The target is the 3'-5' exonuclease of Vibrio anguillarum.

Target sequence: MSWKQLNLENSVILDTETTGLDSDARICEISIIDALSGDVLYSNLVSPLRSIPDDAQKIHGITDADVQSSPSFDYVWNEIKSILF

Starting minibinder: MSAAERERLAREFLRAFLDGRAPPASPLLRPGAHILIDKSNDRVYFIDEDGDVVVVLDLEELRRR

Predicted structure:
Amino acid sequence: MSWKQLNLENSVILDTETTGLDSDARICEISIIDALSGDVLYSNLVSPLRSIPDDAQKIHGITDADVQSSPSFDYVWNEIKSILF
Amino acid sequence: MSAAERERLAREFLRAFLDGRAPPASPLLRPGAHILIDKSNDRVYFIDEDGDVVVVLDLEELRRR
Repeated sequence: MSWKQLNLENSVILDTETTGLDSDARICEISIIDALSGDVLYSNLVSPLRSIPDDAQKIHGITDADVQSSPSFDYVWNEIKSILF
Repeated sequence: MSAAERERLAREFLRAFLDGRAPPASPLLRPGAHILIDKSNDRVYFIDEDGDVVVVLDLEELRRR
């Protein structure tokens, strides 16, 4: 079943990018989108507190320089918790 | 991967978010996959890279215990 067939009223889409797919991977970007309108409700880079491997960078394009001054997950979570829940 | 294993992985990921912790990477969230949160019905949908719903969780049940 495609998600676009769901009732999208009061629904949001959470999208993340990570440093990889293994157990050591960390979030490096969070986006939240209104599922009905498509409006971006939140978008920020997240410091993964580690280097981003070349193979992850090739997939999403986010570099160590991009996240150098970005907040950590703790800070981002405080901004998004009321948006998600 | 079994349906039970998908549900376990989805609960693990979402539990971390609910606790304010950075979740580990999940095989359910490969590039192109995403999560839809339906706040009116307290439901969370894990959606694969093809746009298909692969896990449905009851957020109210997950918060209870």

All structures and binding changes described here are computed predictions, not laboratory measurements.

The first variant, F17N+R30E+I35Q, has the starting design as its parent. Binder F17, in the first helix, rests against target L14, F73, W77 and L84; loop residue R30 grazes target L21; and I35, in the first strand, pairs with target L14. With these substitutions in place, the binder is predicted to underperform the parent. Of those contacts, only the backbone hydrogen bond at binder position 35 survives. Polar side chains probably suit this hydrophobic surface poorly.

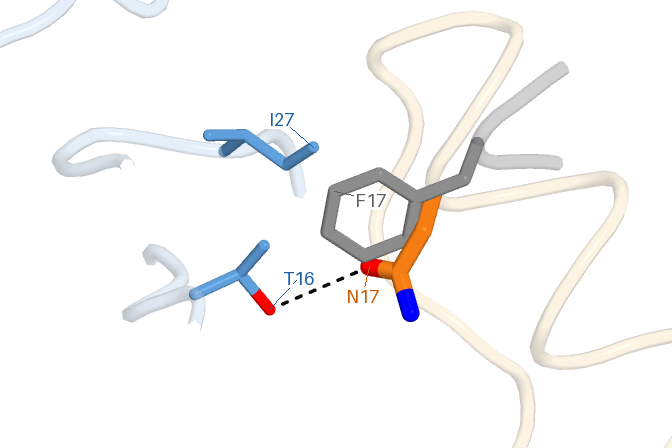
F17N near target T16 and I27, with the old binder laid onto the new pose, the old side chain gray, the new one orange and target residues blue. Throughout, dashed lines are the polar contacts of just the one model drawn; a bond that most other predictions lack is treated as absent in the text.

F17M+A22Q+I35V revisits two of those positions and adds binder A22, a loop residue touching target F73. Compared with the parent, predicted binding is better, and this variant becomes the parent. Binder M17 lies against target F73 and F85, V35 keeps the strand pairing, and Q22 spans target R26, I27 and F73, hydrogen-bonding to the backbone of that isoleucine. Glutamine's reach may help, though its contribution is not isolated.

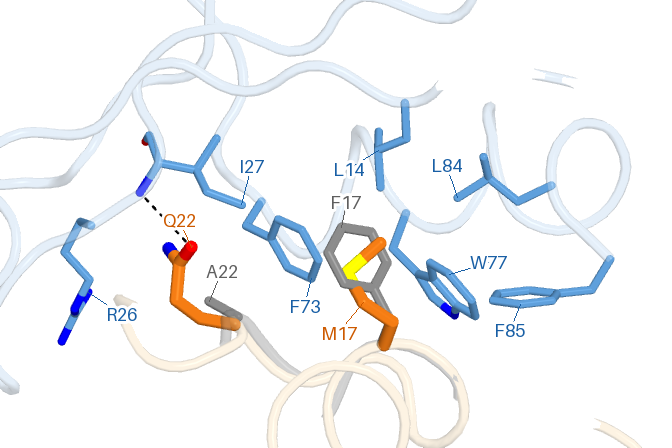
F17M and A22Q among target R26, I27, F73, W77 and F85.

M17A+I47A+L59K alters three hydrophobic binder residues: M17, second-strand I47 on target W3, and second-helix L59 on target F85. As a result, predicted affinity is lost. Binder A17 shifts to target W77 and Q22 releases target I27, while A47 and K59 keep their partners. The alanines presumably bury less nonpolar surface.

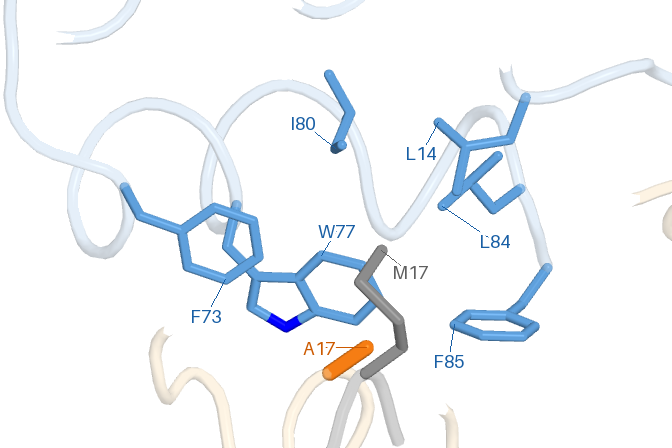
M17A beside target F73, W77, L84 and F85.

In L9E+R15Y+S40L, binder L9 and R15 are first-helix residues without lasting target contacts, while loop residue S40 hydrogen-bonds to target N10. What this variant does to modelled binding is improve it, so it is carried forward. Binder L40 now leans on target N10 and R63 bonds to the backbone of target F85, but binder K39 loses two hydrogen bonds. This exchange does not clearly explain the gain.

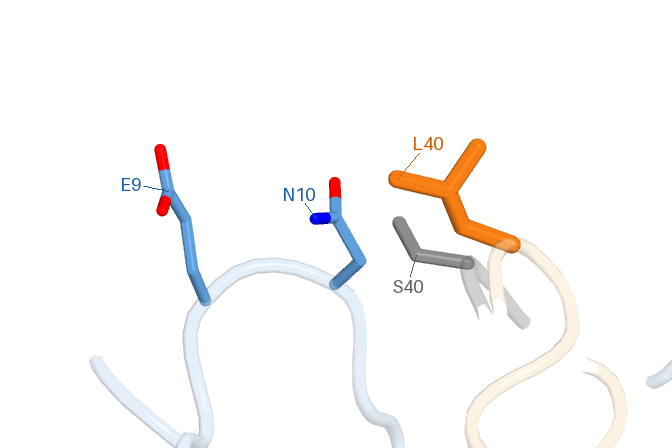
S40L beside target E9 and N10.

F13W+R43K+D52N changes binder F13, which meets target L14 from the first helix; R43, which has no steady partner; and D52, which brushes target M1 and S2. Applied to the parent, the set is predicted to be binding-neutral, and it is not kept. Each new residue behaves like its predecessor, suggesting room for conservative replacements.

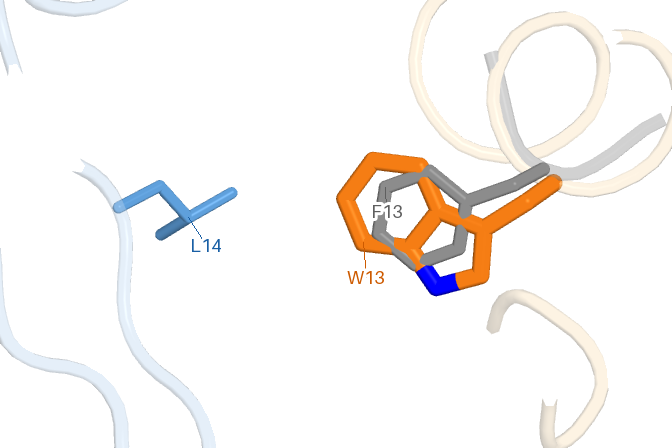
F13W beside target L14.

M17L+V35I+L40E concerns binder M17 on target F73 and F85, V35 on target L14, and L40 on target N10. As for computed binding, it is essentially unaffected, and the parent stays. All three positions retain their partners, and binder L17 adds target W77. The two conservative exchanges plausibly preserve the hydrophobic fit.

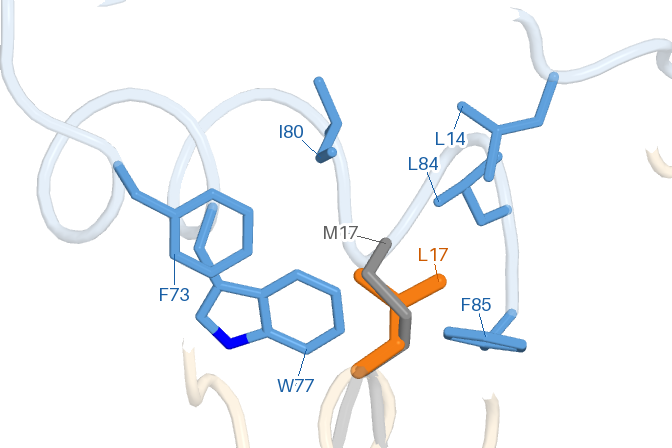
M17L among target F73, W77, L84 and F85.

P23S+Y45H+I47S replaces binder P23, a loop residue against target I27 and F73, and second-strand Y45 and I47, which cover target L6 and W3. With these in place, the binder is expected to fall short of the parent. Binder S23 bonds to the backbone of target I27, but H45 and S47 disengage. Weaker packing on the target's N-terminal segment, or a looser loop without proline, may be responsible.

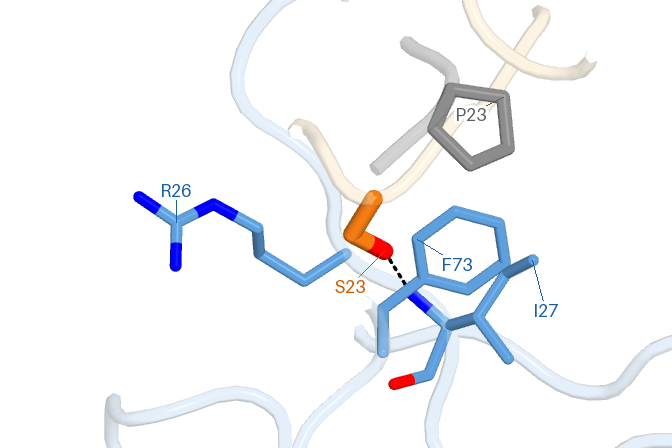
P23S near target R26, I27 and F73, with the old binder laid onto the new pose.

F13Y+D38P+L40M involves binder F13 on target L14, first-strand D38 at the fringe of target N7, N10 and S11, and L40 on target N10. Against the parent, the prediction is worse. Binder M40 keeps its partner, but Y13 only skims the target, and binder L36 loses target S11 and I13. Proline, with its constrained backbone, may distort the pairing strand.

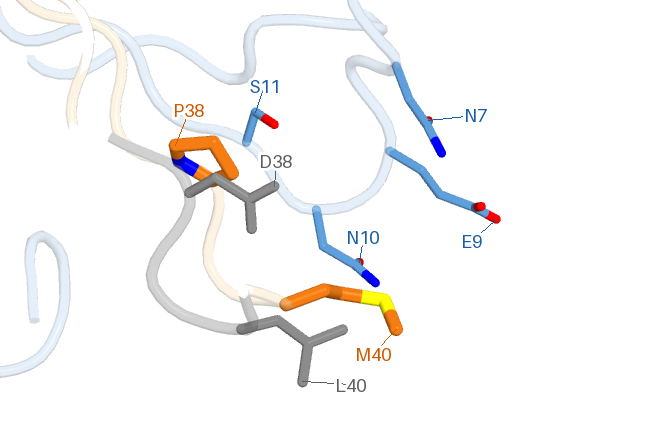
D38P and L40M beside target N7, E9, N10 and S11.

I37N+G51T+V53M changes binder residues whose backbones pair with target V12, W3 and M1, respectively; binder I37 also touches target L84, and V53 target W3. The result is a large loss of predicted affinity. Binder N37 stays paired but trades its packing for a hydrogen bond to the backbone of target L84, while binder T51 and M53 detach. Burying a polar amide and releasing the target's N-terminus could both be costly.

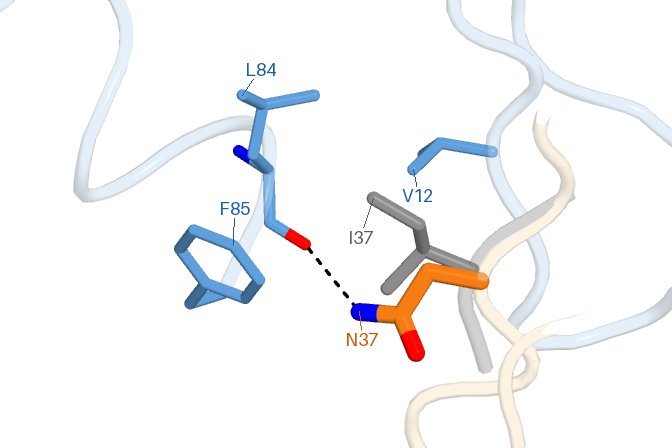
I37N beside target V12, L84 and F85.

R21A+L40I+V53Y falls in the binder's loops, where R21 grazes target F73, L40 meets target N10, and V53 holds target M1 and W3. What it does to predicted binding is essentially nothing, and the parent is retained. Binder Y53 spreads over target M1, S2, W3 and L6 but gives up its backbone bond, changes that may cancel.

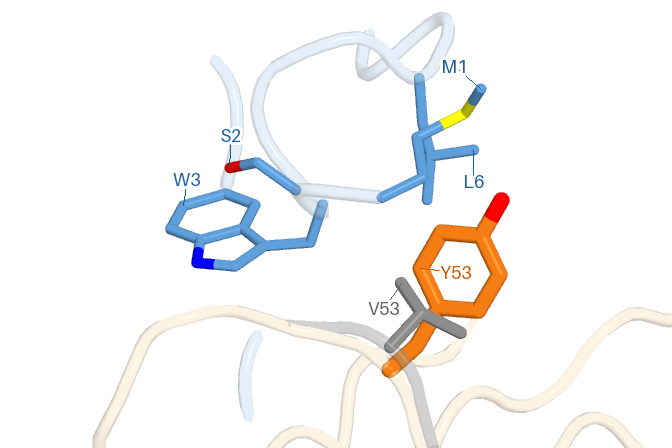
V53Y beside target M1, S2, W3 and L6.

L36Y+D52M+R63I replaces binder L36, which faces target W3, S11 and I13 from the first strand, together with lightly engaged D52 and with R63, bonded to target F85. Applied to the parent, it disfavors modelled binding. Binder Y36 bonds to the backbone of target N7 and L8, and binder M52 settles on target M1 and S2. However, binder I63 makes no lasting contact, and positions 36 and 53 leave target W3. The contacts alone do not explain the balance.

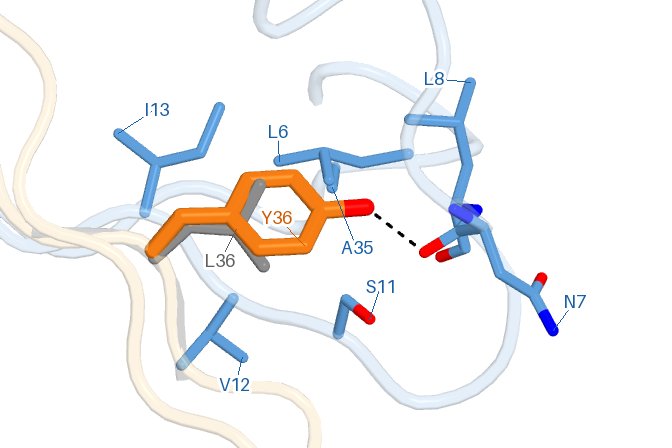
L36Y among target L6, N7, L8, S11 and I13.

L14M+L36K+V56E returns to binder L36, adding first-helix L14 and third-strand V56, neither of which steadily touches the target. In this case predicted binding improves, and the variant becomes the parent. Binder M14 reaches target F85. Binder K36 runs along target L6, L8, S11 and I13, hydrogen-bonding to target S11 and the N7 backbone, and binder K39 recovers its two lost bonds. Lysine's nonpolar stem and polar tip may suit this mixed surface, although the substitutions cannot be credited separately.

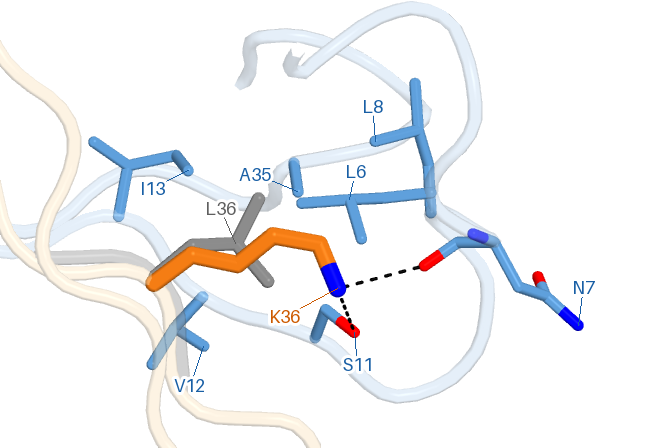
L36K among target L6, N7, L8, S11 and I13.

M17L+Q22A+V35I alters binder M17 on target F73 and F85, Q22 on target R26, I27 and F73, and V35 on target L14. With these in place, the binder is predicted to trail the parent. Binder L17 moves to target W77, L84 and F85, and binder A22 retains only target F73. Since M17L and V35I were tolerated alongside L40E in an earlier parent, losing the glutamine is the likeliest cause.

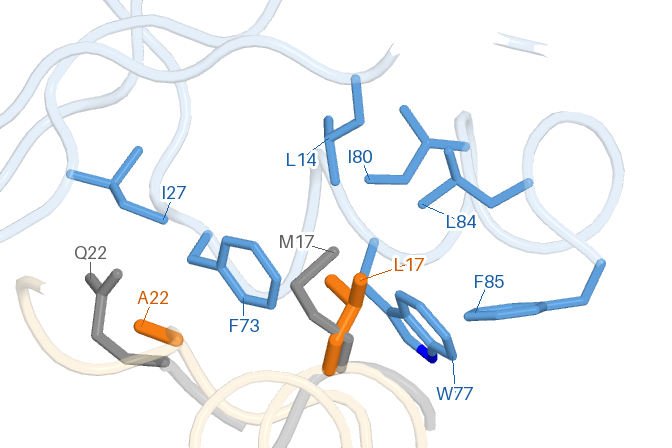
M17L and Q22A among target I27, F73, W77, L84 and F85.

G20M+I37N+K39I changes binder G20, a loop residue skirting target F73, D74 and W77; I37, on target V12 and L84; and K39, which bonds to the backbone of target N10, S82 and I83 and lies across target L84 and F85. Relative to the parent, computed binding is far worse. Binder M20 reaches target W77, but I39 keeps only its backbone pairing and N37 again forfeits its packing. Both steep declines share I37N, which implicates it without isolating it.

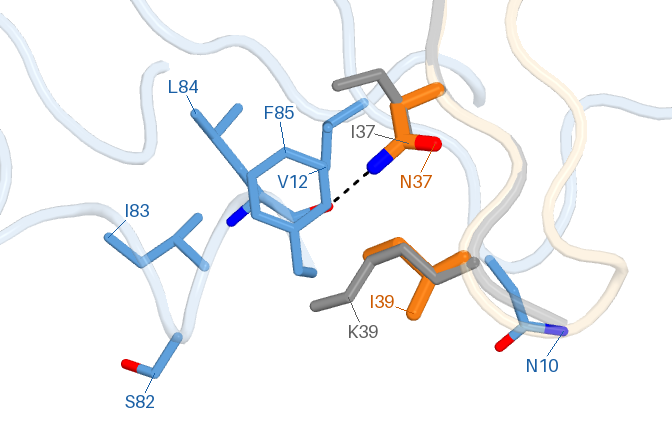
K39I and I37N beside target N10, V12 and S82 through F85.

R21E+A25H+P31K lies in the binder's long loop, where R21 brushes target F73, A25 sits on target L21 and A25, and P31 meets target I59. As a result of these substitutions, expected affinity falls. Binder H25 adds target D22 and a bond to the backbone of target L21, but binder K31 leaves target I59. Losing proline's packing and rigidity may outweigh those additions.

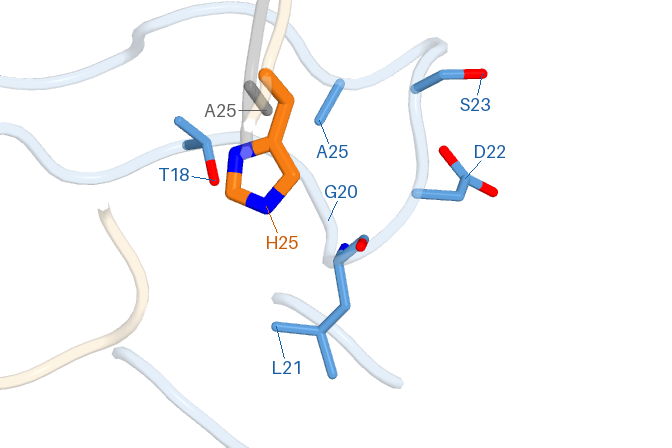
A25H near target L21, D22 and A25.

A25T+V53Y+L59V changes binder A25 again, along with V53 on target M1 and L6, and L59 on target F85. Its effect on predicted binding, relative to the parent, is to reduce it. Binder T25 bonds to the backbone of target L21 and D22, and binder Y53 stays paired, but V59 no longer reaches the target. V53Y was tolerated earlier in another combination, so suspicion falls on the shorter V59 or on enlarging binder A25.

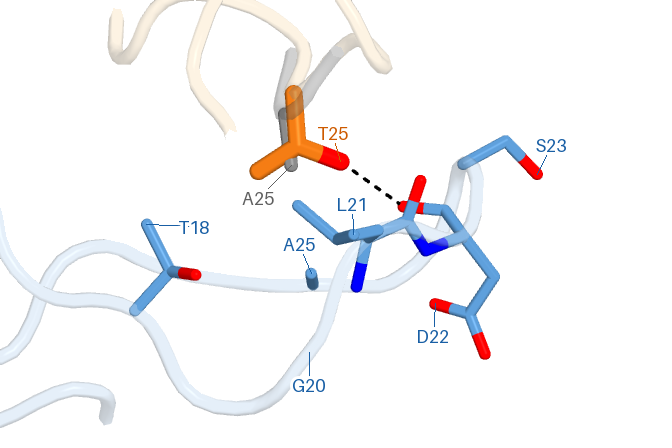
A25T near target T18, L21, D22 and A25.

The best design combines F17M+A22Q+I35V, L9E+R15Y+S40L and L14M+L36K+V56E. It is predicted to bind far better than the starting design, through a confidently modelled interface.

Final sequence: MSAAEREREAREFMYAMLDGRQPPASPLLRPGAHVKIDKLNDRVYFIDEDGDVVVELDLEELRRR

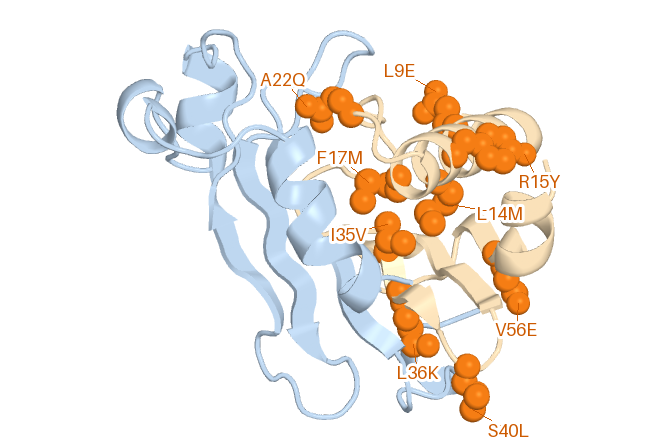
The final complex, with the target pale blue, the binder pale orange and side chains that differ from the start as orange spheres.

The predictions favor a binder whose backbone pairs with target L14, V12 and N10 through positions 35, 37 and 39, and with target W3 and M1 through positions 51 and 53. Around this frame they favor nonpolar binder side chains: M14, M17, L18, I37 and L59 toward target F73, L84 and F85; F13 and V35 toward target L14; and I47 and the Y45 ring toward target W3 and L6. Where the target offers backbone groups beside nonpolar surface, they favor long side chains with polar tips, namely binder Q22, K36 and K39.

Because substitutions came in groups, single-position lessons remain inferences. The predictions argue against small or polar residues at binder positions 17 and 47, proline in the pairing strand, replacing binder P23 or P31, enlarging A25, and especially asparagine at position 37. Added hydrogen bonds repeatedly fail to raise predicted affinity when existing packing is lost alongside them.